Designing a nanobody against a Streptomyces cupin protein

The surface this nanobody covers is a group of beta strands and a glutamate-rich loop on a cupin domain-containing protein from an unclassified Streptomyces. The nanobody reaches it mainly with its CDR2 and CDR3 loops.

Target sequence: MEAYEHHFEPGRGERGWFEHPGEDFLYVLEGEILLEVEGEEPLALRAGQSAHHRGEVPHRCRLGGPDGARTLLVIAGS

Starting nanobody: QVQLQESGGGLVQAGGSLRLSCAKSGRTVRIYAMGWFRQAPGKEREFVAAISGRGLITNYADSVKGRFTILRDKGMNTAYLQMNSLEPEDTAVYYCAATTAPRWSRDKFNFWGQGTQVTVSS

Here is the predicted structure of the unmutated complex.
């Protein structure tokens, strides 16, 4: 099990898509995030909200609001 | 217009399980997510769980994580809520919901069922 804290700042470019083995639990610590998973419409998450998705499907996060954001990503097994 | 109909509610003892179903009918409209909400007497309606259109994204309220599982069968236009380890605090009217919003969130559901009662006795 691995855990990462990510920081998102306004004015940064888009990141590429990610994929990896395992299951992802995404939790928003601060701000608003758009969670994009290939094949789905984007999900907006605000602070205190979370979502789960498979890591093997291409995914990424980008800012959902005008301010910065912070997330906790937990990756479990494969 | 989209019609949502819940079923599967009832009376169950604490520690028990129930499975709710929500069938979508009416005119074809693309649904980007389906979800479940609940409202206990004297409380505001609260989010329980949601699942995306292809089922690749799920999210849950903290109070139900690990006990409830949301599922969807796109071929049958049906969403399910499997509720395990039920507690008296889970007693509420459970509503199925759907959204046609292309950028969805747990606050933006615009189609609602009429609700099904779940009662958990101690």
């Amino acid at each position: 099990m691995e855990a990462y804290e990510h920081h998102f700042e306004p004015g940064r470019g888009e990141r590429g898509w990610f994929e990896h083995p395992g299951e992802d639990f995404l939790y928003v610590l601060e701000g608003e995030i758009l969670l994009e998973v290939e094949g789905e419409e984007p999900l907006a998450l605000r602070a205190g909200q979370s979502a789960h998705h498979r890591g093997e499907v291409p995914h990424r996060c980008r800012l959902g609001g005008p301010d910065g954001a912070r997330t906790l990503l937990v990756i479990a097994g494969s | 217009q989209v019609q949502l109909q819940e079923s599967g509610g009832g009376l169950v003892q604490a520690g028990g399980s129930l499975r709710l179903s929500c069938a979508k009918s009416g005119r074809t409209v693309r649904i980007y997510a389906m979800g479940w909400f609940r409202q206990a007497p004297g409380k505001e309606r609260e989010f329980v769980a949601a699942i995306s259109g292809r089922g690749l994204i799920t999210n849950y309220a903290d109070s139900v994580k690990g006990r409830f599982t949301i599922l969807r069968d796109k071929g049958m236009n049906t969403a399910y809520l499997q509720m395990n380890s039920l507690e008296p605090e889970d007693t509420a009217v459970y509503y199925c919901a759907a959204t046609t919003a292309p950028r969805w969130s747990r606050d933006k559901f615009n189609f609602w069922g009429q609700g099904t009662q779940v009662t958990v006795s101690s």

Residues are numbered sequentially along each chain, with no antibody scheme. All structures and outcomes here come from computation, and no affinity has been measured. Each design is made from the best one so far, the template, and compared with it.

The first change, R103L in CDR3, is predicted to be harmless. Arg103 forms a salt bridge with the target's Glu32, rests against Leu34 and hydrogen-bonds to the backbone of Gly64. Leucine trades all this for contact with the target's Pro42, so the arginine's interactions seem replaceable. With nothing gained, the template keeps Arg103.

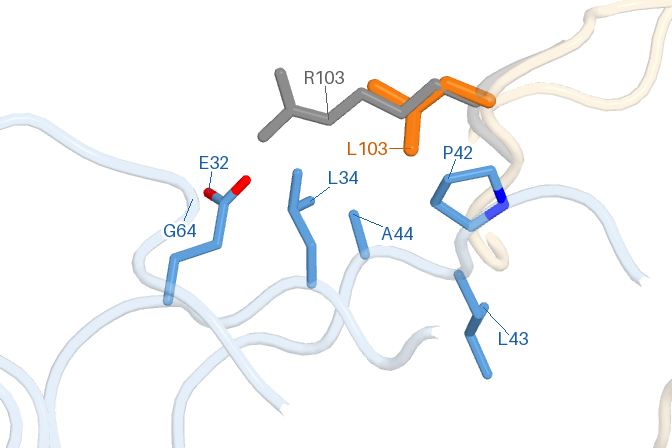
R103L near the target's Glu32, Leu34, Pro42 and Gly64, with the old side chain gray, the new one orange and target residues blue. Only one of the repeated predictions is pictured each time, with dashes for its possible hydrogen bonds; a bond that most other predictions lack is treated as absent in the text.

Next door, P102R is expected to help. Proline only grazes the target's Glu41 and Pro42, whereas arginine lies against Glu41, and a long, positive side chain plausibly suits this acidic loop. The binder's Ser105 loses touch with the target's Ala44, but this design becomes the template.

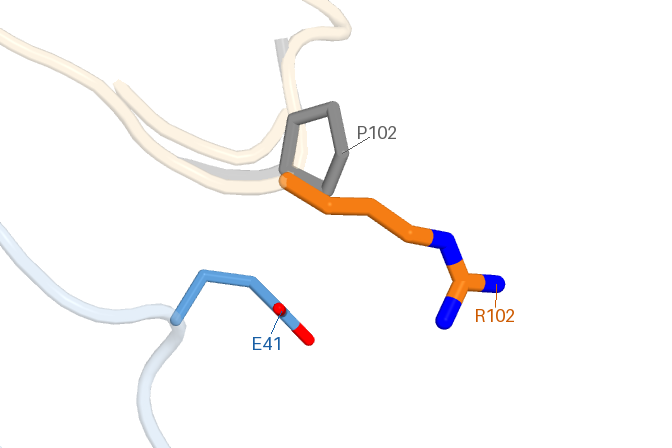
P102R beside the target's Glu41.

Combining L56G with R102P brings a large predicted loss, and no reliable binding pose emerges. In the template, Leu56 of CDR2 sits against the target's Val37 and Glu40. Since R102P merely restores the starting residue, the likely cause is glycine, which removes that packing and may loosen the loop.

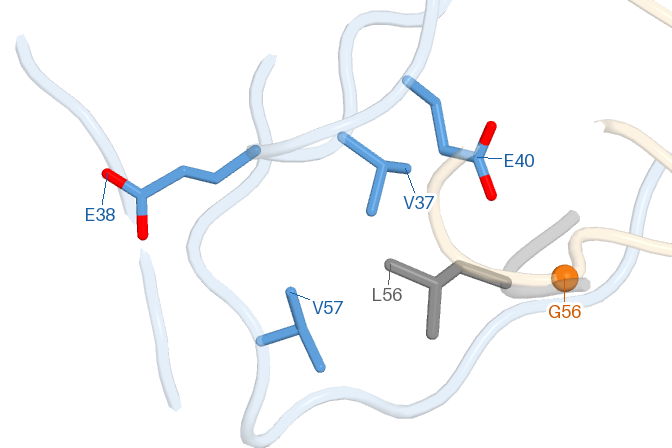
L56G laid onto the template's pose, near the target's Val37, Glu40 and Val57.

S52K, also in CDR2, is predicted to be very damaging, leaving the nanobody without a convincing pose. Ser52 nestles against the target's Glu40 and hydrogen-bonds to it. Lysine offers a complementary charge, but is probably too long for the space.

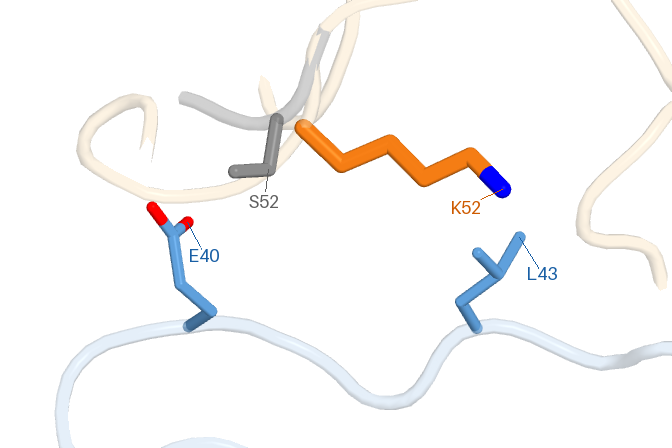
S52K laid onto the template's pose, with the target's Glu40 and Leu43.

In CDR3, W104R is predicted to be tolerated, and the template stays as it is. Arginine loses tryptophan's contacts with the target's Glu41, but still leans on Leu43 and keeps the backbone hydrogen bonds to Pro42 and Ala44. The binder's Arg106 adds a backbone bond to Ala44. This stretch seems to rely more on main-chain pairing than on the aromatic ring.

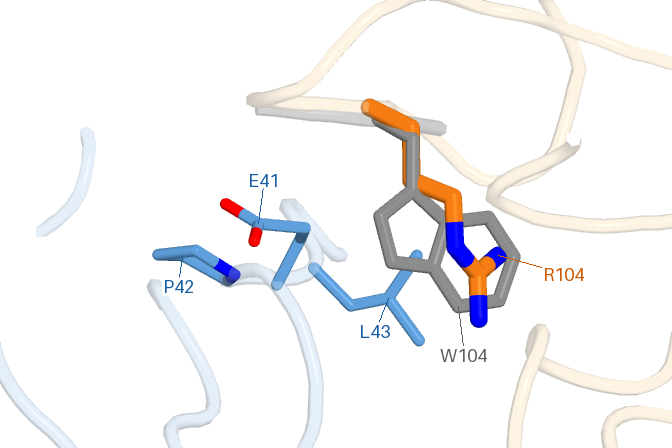
W104R beside the target's Glu41, Pro42 and Leu43.

Pairing Y32N in CDR1 with W104K is expected to hurt. Asn32 still touches the target's Glu41, as tyrosine does, and Lys104 keeps the Leu43 contact and backbone pairing. However, the binder's Lys104 and Arg102 both lack the template's contacts with Glu41. Thinner coverage of that glutamate may explain the loss, though neither change can be blamed alone.

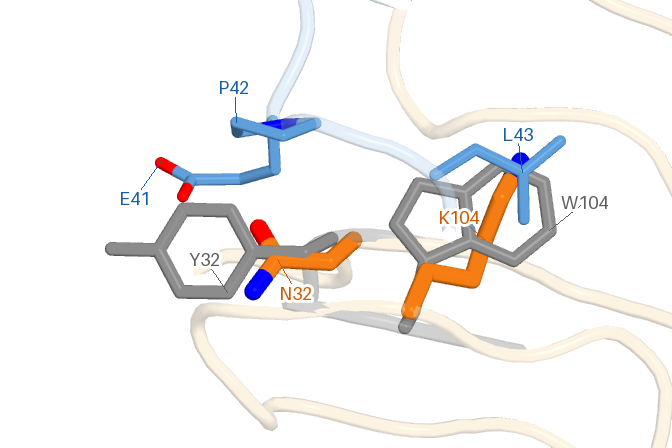
W104K and Y32N near the target's Glu41, Pro42 and Leu43.

For S52T, the result is a large predicted loss, with no dependable pose. Threonine retains the hydroxyl that serine offers the target's Glu40 and adds only a methyl group. Together with the lysine result, this suggests a very tight fit.

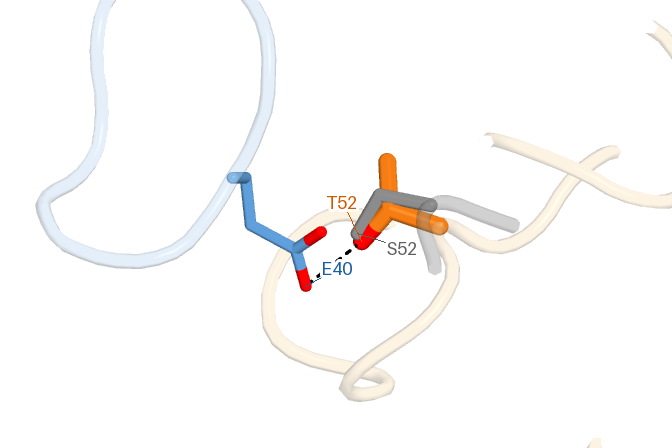
S52T beside the target's Glu40.

S52V with T58S is predicted to be very harmful, and the pose is again uncertain. Thr58 pairs with the target's His52 through its backbone, which serine could also do. Valine is branched like threonine and has no hydroxyl for the target's Glu40, making it the likelier culprit, although it is not tested alone.

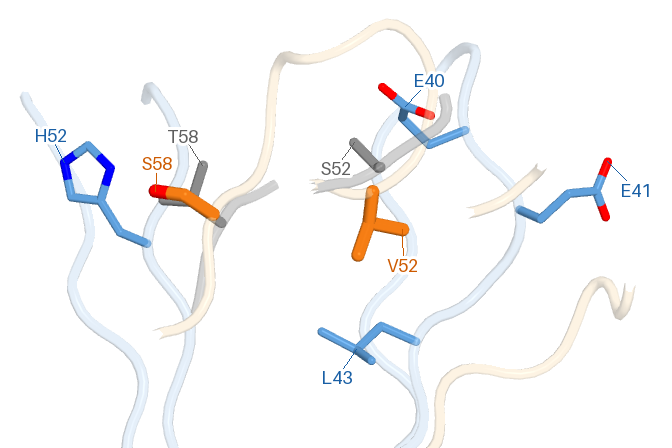
T58S and S52V laid onto the template's pose, with the target's Glu40, Leu43 and His52.

Making T58P and R102G together is expected to hurt badly, and yields no credible pose. Proline lacks an amide hydrogen and restricts the backbone, so it could disrupt the pairing with the target's His52. Glycine removes the side chain that lies against the target's Glu41. Either could contribute.

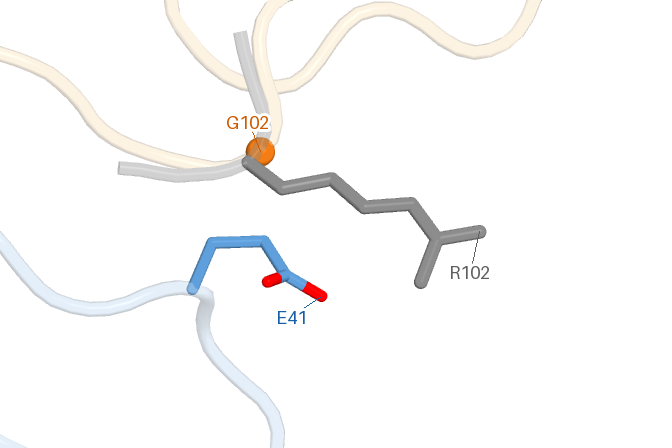
R102G laid onto the template's pose, beside the target's Glu41.

L56R combined with R102S is predicted to be severely damaging, with no trustworthy placement on the target. Arg56 would put a charge where leucine meets the target's nonpolar Val37, while Ser102 is probably too short to replace arginine against Glu41.

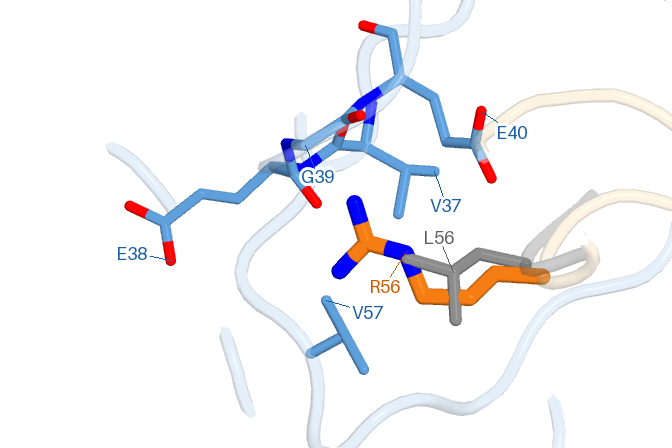
L56R laid onto the template's pose, near the target's Val37, Glu40 and Val57.

L56F alone gives a predicted loss. Phenylalanine keeps leucine's contacts with the target's Val37 and Glu40, including the backbone hydrogen bond, and also reaches Val57. The contacts do not explain the decline, though a rigid ring may fit less comfortably than leucine.

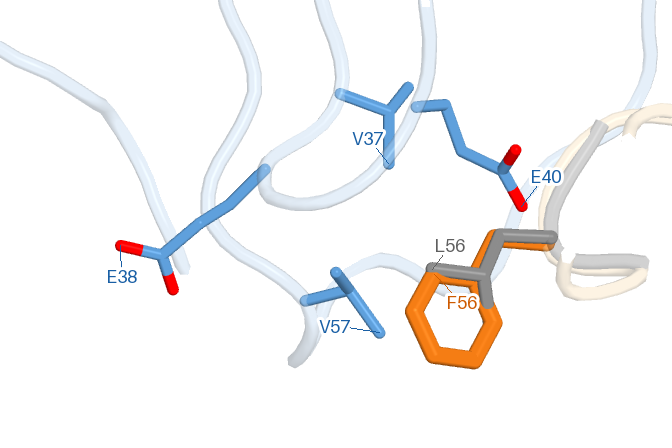
L56F among the target's Val37, Glu38, Glu40 and Val57.

R54Y together with R102S is predicted to be harmful. Tyr54 keeps arginine's hold on the target's Glu40 but loses Gly39. Ser102 only brushes the target's Glu41 and Pro42, while the binder's Ser105 regains Ala44. Removing positive charge beside an acidic loop may be the cost, with each change's share unknown. Because a pose survives here with R102S, L56R looks like the main problem in the earlier pair.

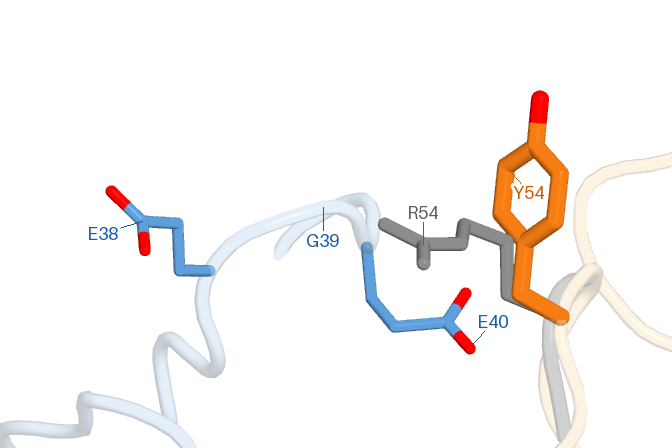
R54Y near the target's Glu38, Gly39 and Glu40.

Further along CDR3, D107L is expected to hurt. Asp107 forms a salt bridge with the target's Arg46, which leucine scarcely reaches. A nonpolar side chain cannot balance that positive charge, so the lost ion pair is the probable reason.

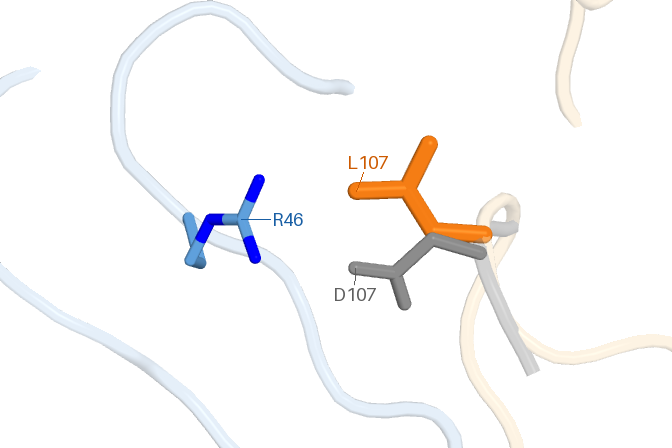
D107L beside the target's Arg46.

Back in CDR2, G53A is predicted to be advantageous and becomes the template. Alanine makes the same backbone hydrogen bond to the target's Glu40 as glycine, and the binder's Ser105 returns to Ala44. The contacts offer no clear explanation, but alanine may steady the loop by limiting its flexibility.

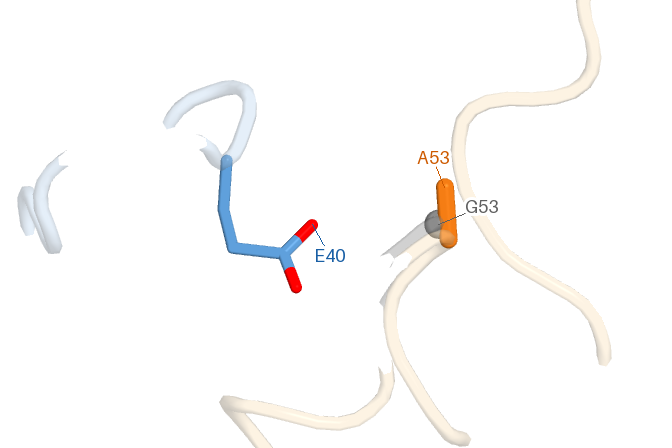
G53A beside the target's Glu40.

With I57A comes a large predicted loss, and no well-defined pose. Ile57 lies across the target's Leu35, Val37 and Glu40. Alanine's methyl group probably leaves too much of this largely hydrophobic patch uncovered.

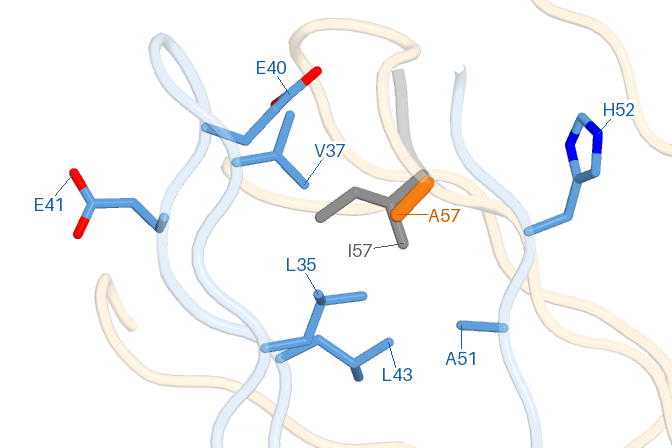
I57A laid onto the template's pose, near the target's Leu35, Val37 and Glu40.

R30K and N59L together deliver a large predicted gain, and both are kept. Position 30 in CDR1 makes no lasting target contact with either side chain. Asn59 touches the target's Ala51, and leucine extends this to Leu43, a good chemical match. The binder's Arg102 also gains a salt bridge with Glu41, and Asp107 a hydrogen bond to Gln49. Leu59 is the more obvious contributor, but the changes are not tested separately.

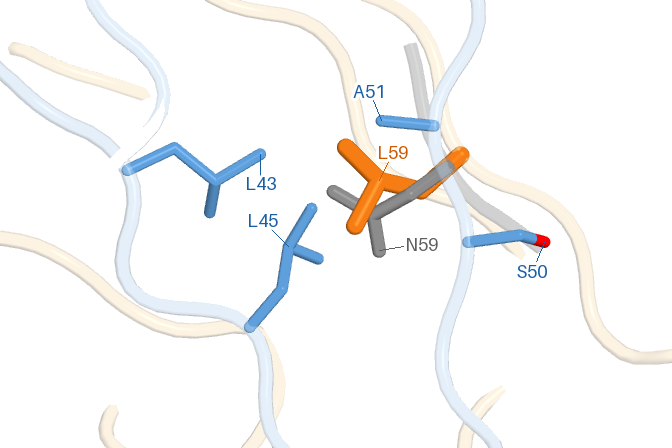
N59L among the target's Leu43, Leu45, Ser50 and Ala51.

This last design is the best overall. It carries R30K, G53A, N59L and P102R, has a confidently modelled interface, and represents a large predicted gain over the start.

Final nanobody: QVQLQESGGGLVQAGGSLRLSCAKSGRTVKIYAMGWFRQAPGKEREFVAAISARGLITLYADSVKGRFTILRDKGMNTAYLQMNSLEPEDTAVYYCAATTARRWSRDKFNFWGQGTQVTVSS

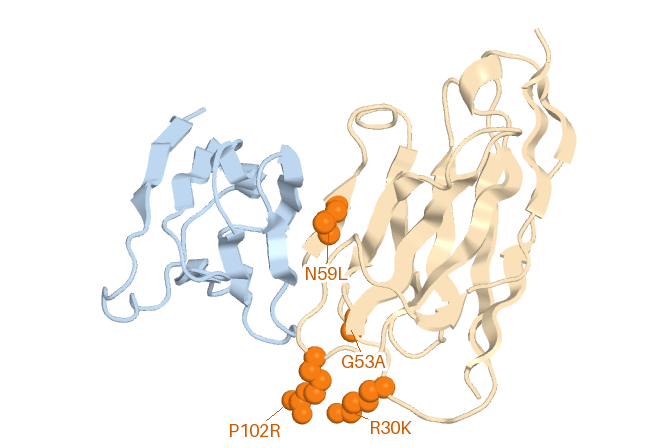
The final complex, with the target pale blue, the binder pale orange and the side chains that differ from the start as orange spheres.

The predictions favor a binder whose CDR2 wraps closely around the target's Glu40, using a small serine at 52, alanine at 53 and backbone hydrogen bonds from 53 through 56. Beside these, they favor aliphatic side chains: Leu56 and Ile57 against the target's Val37 and Leu35, and probably Leu59 against Leu43 and Ala51. Backbone pairing from binder positions 58 and 104 adds to the interface.

In CDR3, the predictions favor opposite charges, with Arg102 facing the target's Glu41 and Asp107 facing Arg46, while leucine at 103 or arginine at 104 is tolerated. They argue against enlarging Ser52, trimming Ile57, making position 107 nonpolar, or replacing Leu56 with an aromatic residue and probably with a tiny or charged one. Proline at 58 is also suspect.